Biochemist: The surface this antibody Fv covers is mostly helical, with a neighbouring loop and strand, on an EthD domain-containing protein from Bacillales.

The target sequence is: MAKMVIMYEEPKDKEKFDEHYFNVHVPLGRNIPNIIKDSVHRVVGSQNTQLNLYLITILEFENMEKLQKAFASPEAKLAEEDGQNFFQYLEKPPIISIID

The starting Fv is: VH: QVQLVQSGSELKKPGASVKVSCKASGYMVELYSMNWVRQAPGQGLEWMGWIDMDTGKTTYAQGFTGRFVFSLDTSVSTAYLQISSLKAEDTAVYYCARSISFKIGDKIFTWGMDVWGQGTTVTVSS VL: DIQMTQSPSTLSASVGDRVTITCRASQSIDDDLAWYQQKPGKAPKLLIYKADILDSGVPSRFSGSGSGTEFTLTISSLQPDDFATYYCQQYYDPPFTFGQGTKLEIK

Co-folded model of the target and the binder:
């Protein structure tokens, strides 16, 4: 089991970020091969952090090899490139972690 | 729109220094490394190394561990290449080029150097 | 350091020809190979990454193949815009070395 965890801090324009993210970015991300499960979570609270966390996306893969293949795909490149269309609504880039 | 804009051409004497800038815009620069690539007149491409635009961590190819220094200024999304004690053989076009690189286990994953600056010609002559 | 050797160094061809450029690595680099196109006075342009994945906007007449130590770039039907110098680059292990280049000239 391998997962990619993408954490966004609170955008400077939440409404425009949400509109683009859910209507455009999430569908592009779903085209990435080998995803077993994807989920998007609103952050309702945090403790012991200076991060103002807002939204967490989790992409689940069968194993690390499948995750690595997914990231090399042209679909993953297109999803990253779409970031250009909403980074103006963010104060900071997303925090990205790989977990087992 | 994603852009890398480099500083203008430089004419220098041996022993001088030069600082080439590469200003990035239109993307989240912290997700990328900035590569520096040299091309001497009539020659091929030579990878000099890269700098992580988030952390400032540098990696240099073996032949570039002395007089060549990469740096960044995060407040203006700009990477720099400084060459000290210039020699005639430093005459070249110097490119910056971004690459996303993500370490998963022991492998680095990237989509190559997908956006390049226009190049800066450094000419070193007496 | 991983050495990248391209062949041929120069290739003459006509519009409409199918051309193939090869790149050999001195050790296995899996599929961590990119191809670039460079025209005189211009910066290189990424064509292909991961040996066989076209960058966006690259015409489908370009294709890449190979893994391990042997790689090819193929142009299925040469167009006037394709006369340029082509470079391979490995990104398996630093330093991320380029091949010496292949100049594609009009016959």
């Amino acid at each position: 089991m391998a997962k990619m965890v993408i954490m966004y801090e609170e955008p400077k324009d939440k409404e425009k970020f949400d509109e683009h993210y859910f209507n455009v970015h999430v569908p592009l991300g779903r085209n990435i091969p080998n995803i077993i499960k994807d989920s998007v979570h609103r952050v309702v609270g945090s403790q012991n952090t200076q991060l103002n966390l807002y939204l967490i996306t989790i992409l689940e893969f069968e194993n690390m090899e499948k995750l690595q293949k997914a990231f090399a795909s042209p679909e993953a490149k297109l999803a990253e490139e779409d970031g250009q269309n909403f980074f103006q609504y963010l104060e900071k880039p997303p925090i990205i972690s790989i977990i087992d | 729109q994603v852009q890398l804009v480099q500083s203008g051409s430089e004419l220098k004497k041996p022993g001088a220094s030069v600082k080439v800038s590469c200003k990035a815009s239109g993307y989240m620069v912290e997700l990328y490394s900035m590569n520096w690539v040299r091309q001497a007149p009539g020659q091929g491409l030579e990878w000099m190394g890269w700098i992580d635009m988030d952390t400032g961590k540098t990696t240099y190819a073996q032949g570039f561990t002395g007089r060549f220094v990469f740096s960044l200024d995060t407040s203006v999304s700009t990477a720099y290449l400084q060459i000290s004690s210039l020699k005639a053989e430093d005459t070249a076009v110097y490119y910056c080029a971004r690459s996303i690189s993500f370490k998963i286990g022991d492998k680095i994953f990237t989509w190559g150097m997908d956006v390049w600056g226009q190049g800066t010609t450094v000419t070193v002559s007496s | 350091d991983i050495q990248m050797t391209q062949s041929p160094s120069t290739l003459s061809a006509s519009v409409g020809d199918r051309v193939t450029i090869t790149c050999r690595a001195s050790q296995s680099i899996d599929d961590d190979l990119a191809w670039y196109q460079q025209k005189p006075g211009k910066a290189p342009k990424l064509l292909i990454y991961k040996a066989d994945i076209l960058d966006s906007g690259v015409p489908s007449r370009f294709s890449g193949s190979g893994s391990g130590t042997e790689f090819t770039l193929t142009i299925s039907s040469l167009q006037p815009d394709d006369f340029a110098t082509y470079y391979c680059q490995q990104y398996y292990d630093p330093p991320f070395t380029f091949g010496q280049g292949t100049k594609l000239e009009i016959k």

How do they meet?

Structural biologist: Numbering runs sequentially along each chain; antibody residues carry VH or VL, and all others are the target's. CDR-H1 lies against Phe87, Pro93 and Pro94, with VH Tyr32 hydrogen-bonded to Glu80. CDR-H3 reaches Met64, Phe71, Ile96 and Ile98, while VH Asp114 and VL Asp55 form salt bridges with Lys77. These structures, and every edit's effect on binding, are computed rather than measured. Each candidate is made from and compared with the parent, the best design so far.

Biochemist: What happens with VH Leu31→Ala and Tyr32→Arg in CDR-H1, plus VH Ile104→Thr in CDR-H3?

Structural biologist: A large predicted loss. In the parent, VH Leu31 grazes Glu80 and Pro94, VH Tyr32 bonds to Glu80, and VH Ile104 meets Met64. The candidate cannot be placed reliably, so its contacts are unknown.

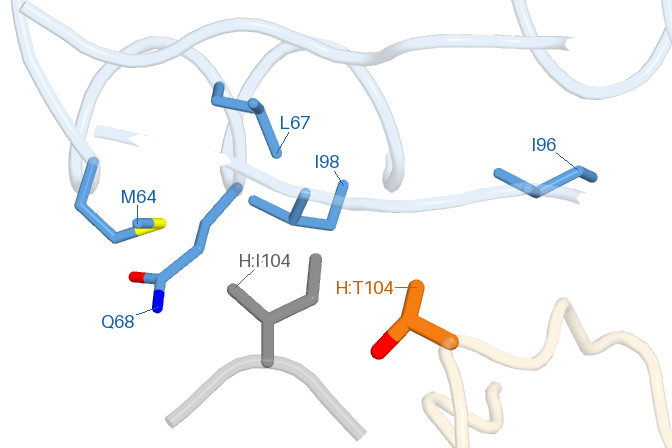
VH Ile104→Thr overlaid on the parent's pose near Met64 and Ile98, with the old side chain gray, the new orange and target residues blue. Only one of the repeated predictions is pictured each time, with dashes for its possible hydrogen bonds; the text goes by what most predictions agree on, which may be fewer bonds.

Biochemist: And VH Thr58→Pro, in CDR-H2?

Structural biologist: Computed binding is essentially unchanged, and the parent stays. Neither side chain makes lasting contact with the target.

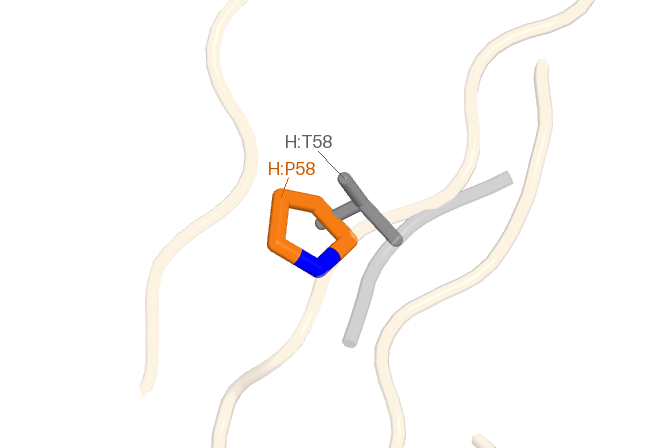
VH Thr58→Pro, with no target residue near enough to draw.

Biochemist: What about VH Met28→Val, in CDR-H1?

Structural biologist: It scores below the parent. Methionine lies across Gly83, Phe87 and Pro94; valine keeps Phe87 and picks up Pro93 but loses the others, perhaps because of its shorter reach.

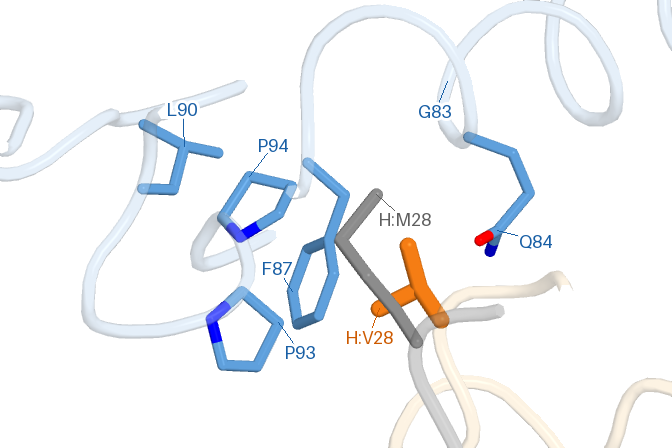
VH Met28→Val beside Gly83, Phe87, Pro93 and Pro94.

Biochemist: And VH Met28→Ile and Glu30→Gln, with VH Phe109→Trp in CDR-H3?

Structural biologist: The modelled interface improves, and this becomes the parent. Where phenylalanine rests on Gln68, tryptophan spreads over Met64, Leu67, Gln68, Phe71 and Ile98. VH Ile28 keeps Phe87, and VH Gln30 keeps Pro93. Nearby, VH Ile100 gains Phe71, although VH Trp111 loses its hydrogen bond to that residue's backbone. The broad indole plausibly suits this largely hydrophobic patch, but its contribution is not isolated.

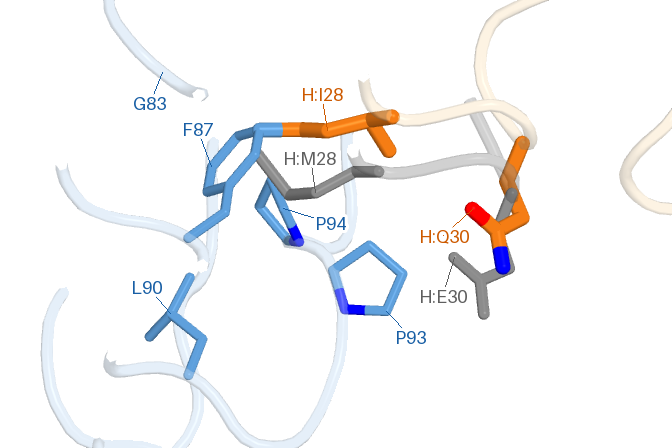
VH Met28→Ile and Glu30→Gln near Phe87 and Pro93.

Biochemist: How about VH Asp114→Glu in CDR-H3, framework VL Tyr49→Leu, and VL Asp55→Val in CDR-L2?

Structural biologist: Computed binding goes down sharply. Glutamate still pairs with Lys77, but valine gives up the VL salt bridge, and leucine loses tyrosine's hydrogen bond to the Ala72 backbone. The Fv shifts, and a new salt bridge from VH Arg98 to Glu80 apparently fails to compensate.

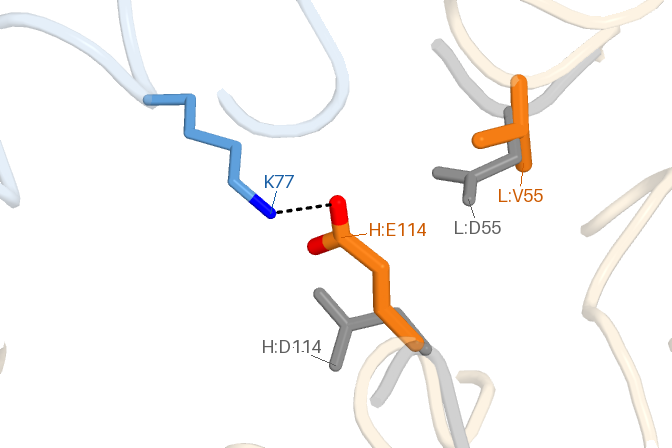
VH Asp114→Glu and VL Asp55→Val around Lys77, with the parent overlaid on the candidate's pose.

Biochemist: What does VH Phe102→Leu do in CDR-H3?

Structural biologist: It is computed to be unfavorable. Leucine keeps Phe71 and Ile98 but misses Ile96, and VH Trp109 comes off Ile98. In this parent, the reduced hydrophobic coverage may matter.

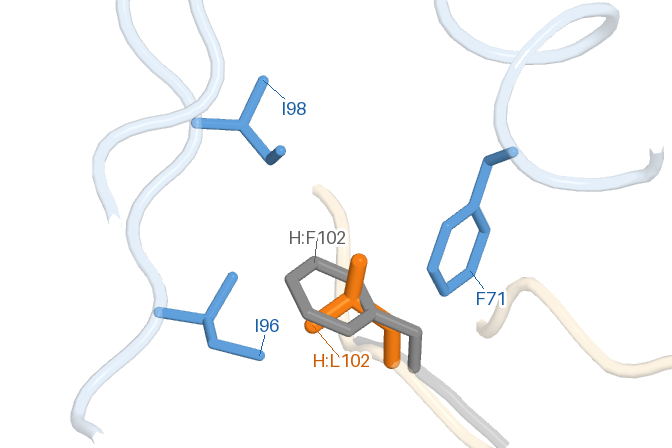
VH Phe102→Leu against Phe71, Ile96 and Ile98.

Biochemist: And VH Ile28→Val and Tyr32→His, with VH Trp111→Lys in CDR-H3?

Structural biologist: That scores far below the parent, with no dependable binding geometry. The original residues engage Phe87, Glu80 and the surface around Phe71, respectively. All are disturbed at once, so the cost cannot be apportioned.

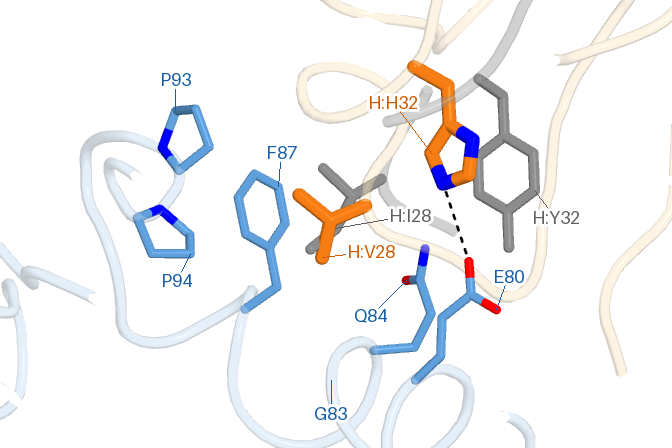
VH Ile28→Val and Tyr32→His near Glu80 and Phe87.

Biochemist: What about VH Trp111→Asn alone?

Structural biologist: A predicted loss. Tryptophan covers Gln68, Phe71 and Ala72, whereas asparagine only brushes Phe71 and Ala72. VH Ile100 and VH Phe102 also lose Phe71. Here the small amide seems to surrender packing without gaining a bond in return.

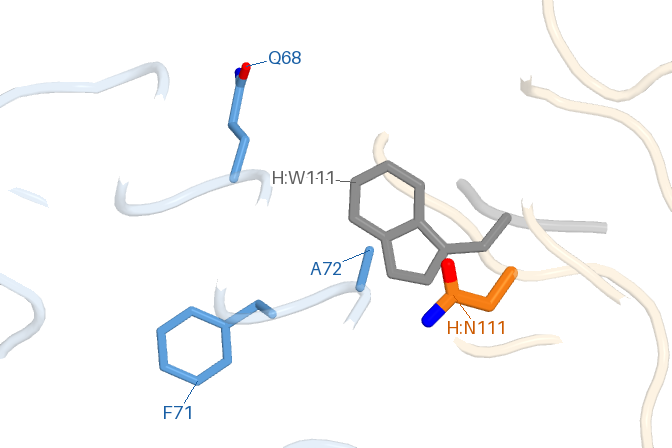
VH Trp111→Asn beside Gln68, Phe71 and Ala72.

Biochemist: And VH Ile28→Tyr, VH Trp109→Met and VL Tyr49→Val?

Structural biologist: The modelled interface deteriorates. VH Tyr28 adds Pro93 and Pro94 to its Phe87 contact, but methionine retains only Leu67 and Gln68 from tryptophan's patch, and valine cannot hydrogen-bond to Ala72. Those losses may outweigh the added packing.

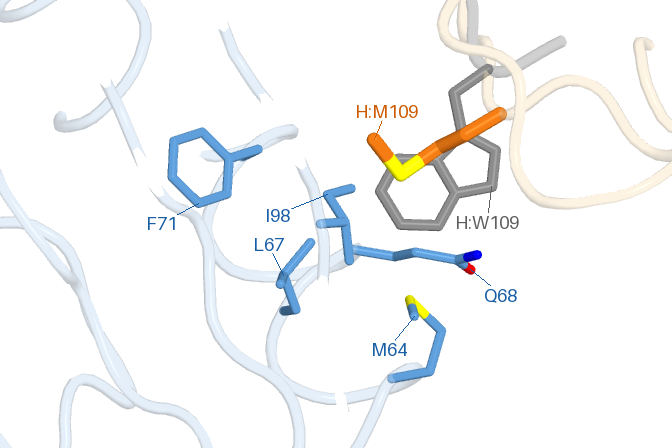
VH Trp109→Met among Met64, Leu67, Gln68, Phe71 and Ile98.

Biochemist: How do VH Ile28→Thr, Leu31→Phe and Phe102→Val fare?

Structural biologist: They bring a large predicted loss. Threonine keeps Phe87 and hydrogen-bonds to Gln84, while VH Phe31 trades Glu80 for Pro93 and Pro94. Valine, however, merely skims Ile98, where phenylalanine covers Phe71, Ile96 and Ile98. An underfilled hydrophobic patch is one possible cause.

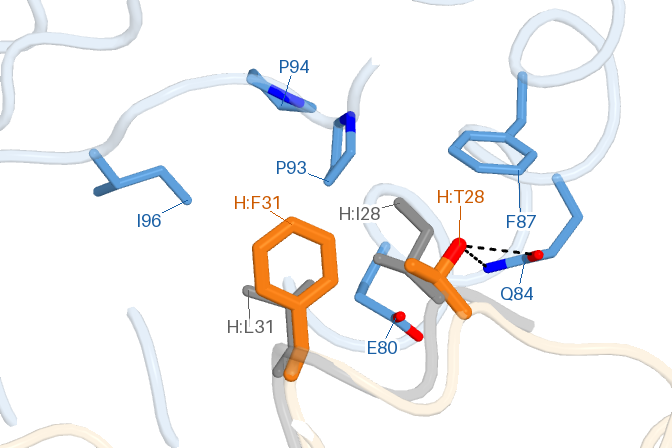
VH Ile28→Thr and Leu31→Phe near Gln84, Phe87, Pro94 and Ile96.

Biochemist: And VH Gly26→Ser in CDR-H1, with VH Phe102→Thr and Ile104→Pro?

Structural biologist: Computed binding drops steeply, and the placement is uncertain. The parent's glycine hardly reaches Gln84, while both CDR-H3 residues rest on Ile98. Polar threonine may suit that surface poorly, and proline could distort the loop.

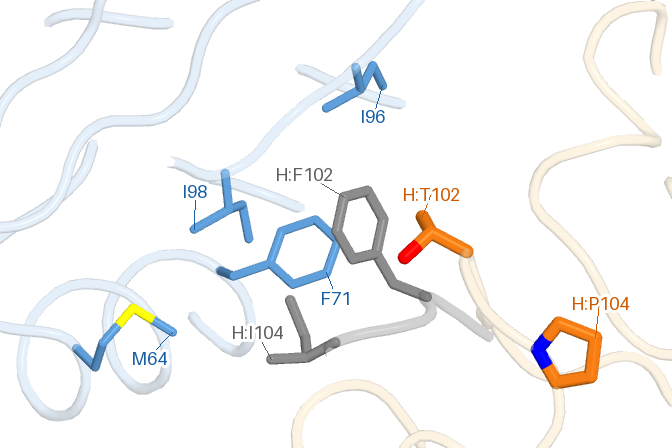
VH Phe102→Thr and Ile104→Pro overlaid on the parent's pose near Phe71, Ile96 and Ile98.

Biochemist: What of VH Lys103→Glu and Trp111→Tyr in CDR-H3, with VL Ile53→Thr in CDR-L2?

Structural biologist: The candidate scores below the parent. Tyrosine holds Phe71 and Ala72 but loses Gln68, and threonine gives up isoleucine's contact with Pro74. VH position 103 has no stable contact either way, so thinner packing may be responsible, though the charge reversal could contribute.

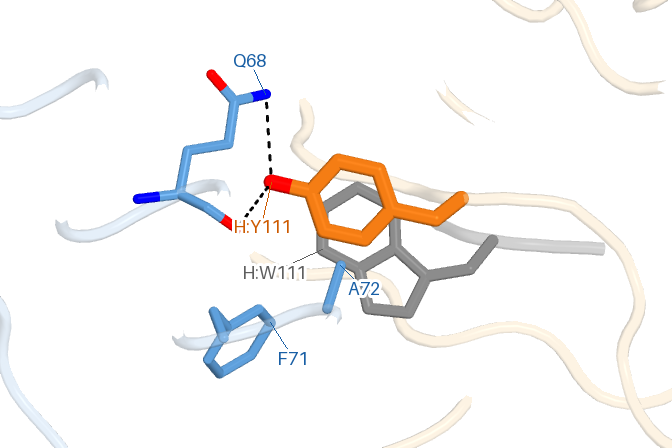
VH Trp111→Tyr beside Gln68, Phe71 and Ala72.

Biochemist: And VH Gly26→Gln, Arg98→Asp and Phe102→Trp?

Structural biologist: They are computed to be strongly unfavorable. The parent's VH Arg98, at the base of CDR-H3, sits near the like-charged Lys77, so aspartate might seem helpful, while tryptophan could crowd phenylalanine's place against Phe71, Ile96 and Ile98. No trustworthy pose emerges to test either idea.

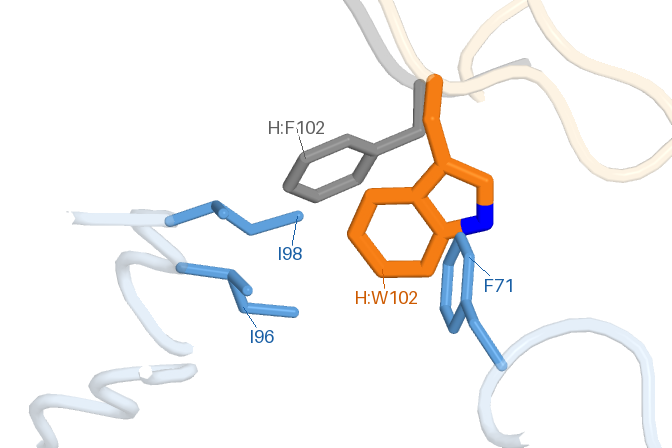
VH Phe102→Trp overlaid on the parent's pose against Phe71, Ile96 and Ile98.

Biochemist: What about VH Ile104→Val and Trp111→Asn, with VL Tyr92→Asp in CDR-L3?

Structural biologist: A predicted gain, and all three carry forward. Asparagine lacks tryptophan's Gln68 contact, but now sits against Phe71 and Ala72 and hydrogen-bonds to the Phe71 backbone. Valine loosens the contact with Ile98, VH Phe102 adds Ser97, and VL position 92 stays off the interface. Since the asparagine edit alone is unfavorable, its companions may let the loop settle where that bond can form.

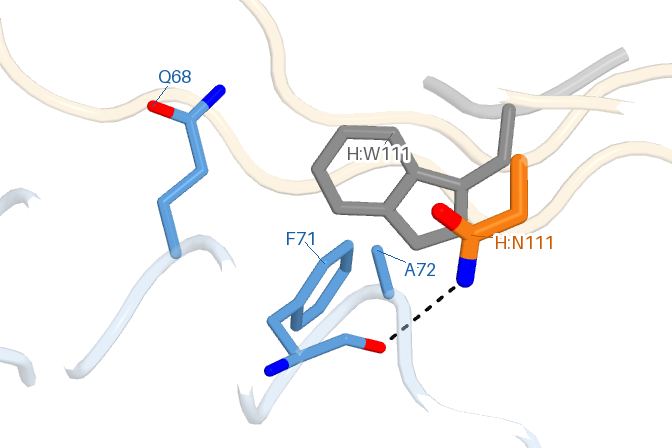
VH Trp111→Asn with Gln68, Phe71 and Ala72.

Biochemist: And VH Lys103→Glu, VH Asn111→Leu and VL Ile53→Thr?

Structural biologist: Computed binding falls a long way, leaving no reliable pose. Leucine's side chain cannot make asparagine's bond to Phe71, and threonine replaces an isoleucine lying on Ala72 and Pro74. Either could matter, as could the charge reversal outside the contact surface.

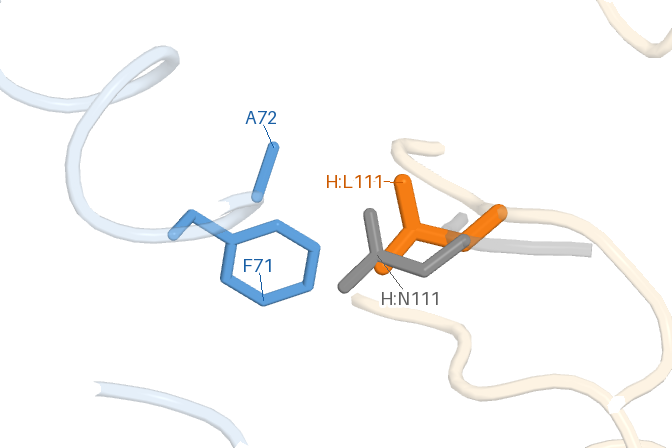
VH Asn111→Leu overlaid on the parent's pose beside Phe71 and Ala72.

Biochemist: How about VH Ile28→Ala, VH Val104→Ile and VL Asp55→Ser?

Structural biologist: It scores far below the parent, and its contacts are uncertain. Alanine probably cannot match isoleucine's reach to Gly83 and Phe87, and serine lacks the charge that pairs with Lys77. VH Ile104 restores the earlier residue near Ile98.

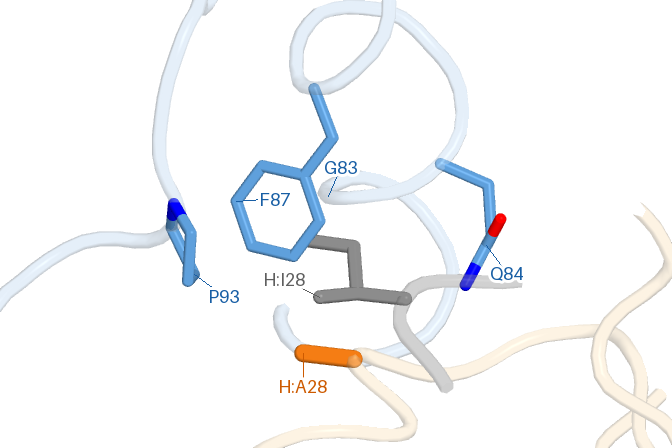
VH Ile28→Ala near Gly83 and Phe87.

Biochemist: And VH Phe102→Leu on this parent?

Structural biologist: Computed binding goes up, making this the new parent. Leucine keeps Phe71 and Ile98 while releasing Ile96 and Ser97. VH Trp109 again loses Ile98, but this time VH Val104 closes onto it. That repacking may explain why the same edit has opposite effects in the two parents.

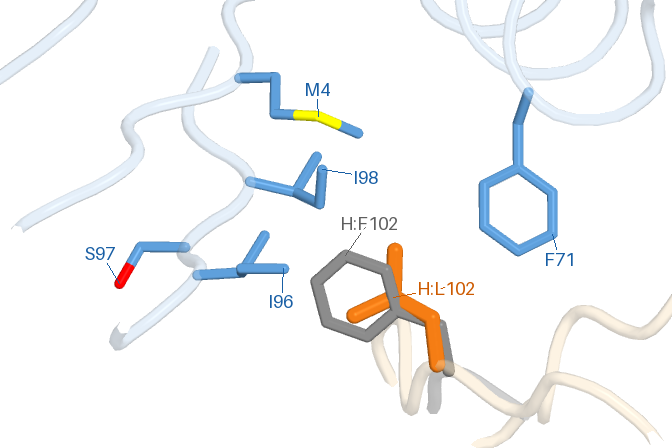
VH Phe102→Leu among Phe71, Ile96, Ser97 and Ile98.

Biochemist: What about VH Trp109→Ala, VH Asn111→His and VL Tyr49→Phe?

Structural biologist: The modelled interface deteriorates severely. Alanine leaves tryptophan's patch uncovered, histidine meets Lys77 instead of bonding to Phe71, and phenylalanine lacks the hydroxyl that bonds to Ala72. Lost packing and lost hydrogen bonds probably both contribute.

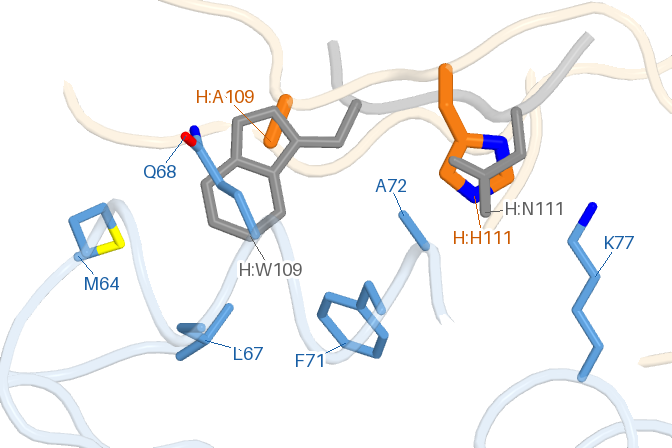
VH Trp109→Ala and Asn111→His near Met64, Leu67, Phe71, Ala72 and Lys77.

Biochemist: Which design comes out best overall?

Structural biologist: The one carrying VH Met28→Ile, Glu30→Gln, Phe102→Leu, Ile104→Val, Phe109→Trp and Trp111→Asn, plus VL Tyr92→Asp. It scores far above the start, and its interface is predicted with confidence.

Its sequence is: VH: QVQLVQSGSELKKPGASVKVSCKASGYIVQLYSMNWVRQAPGQGLEWMGWIDMDTGKTTYAQGFTGRFVFSLDTSVSTAYLQISSLKAEDTAVYYCARSISLKVGDKIWTNGMDVWGQGTTVTVSS VL: DIQMTQSPSTLSASVGDRVTITCRASQSIDDDLAWYQQKPGKAPKLLIYKADILDSGVPSRFSGSGSGTEFTLTISSLQPDDFATYYCQQYDDPPFTFGQGTKLEIK

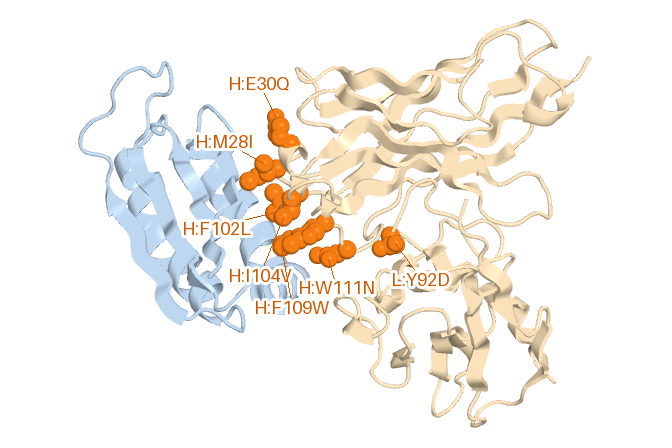
The whole final complex, with the target pale blue, the Fv pale orange and side chains that differ from the start as orange spheres.

Biochemist: So what does this target want from a binder?

Structural biologist: The predictions favor hydrophobic CDR-H3 side chains around Phe71 and Ile98: a broad aromatic at VH 109, with aliphatic residues at VH 100, 102 and 104. A sizeable hydrophobic residue at VH 28 covers Phe87. Around that packing, they favor hydrogen bonds from VH Tyr32 to Glu80, VH Asn111 to the Phe71 backbone and VL Tyr49 to the Ala72 backbone, with aspartates at VH 114 and VL 55 pairing with Lys77.

They disfavor removing those polar partners or putting small side chains at VH 28, 102 or 109, although most of that evidence comes from combined edits. VH Asn111 and VH Leu102 are favored only alongside other edits, so each needs judging in the design that surrounds it.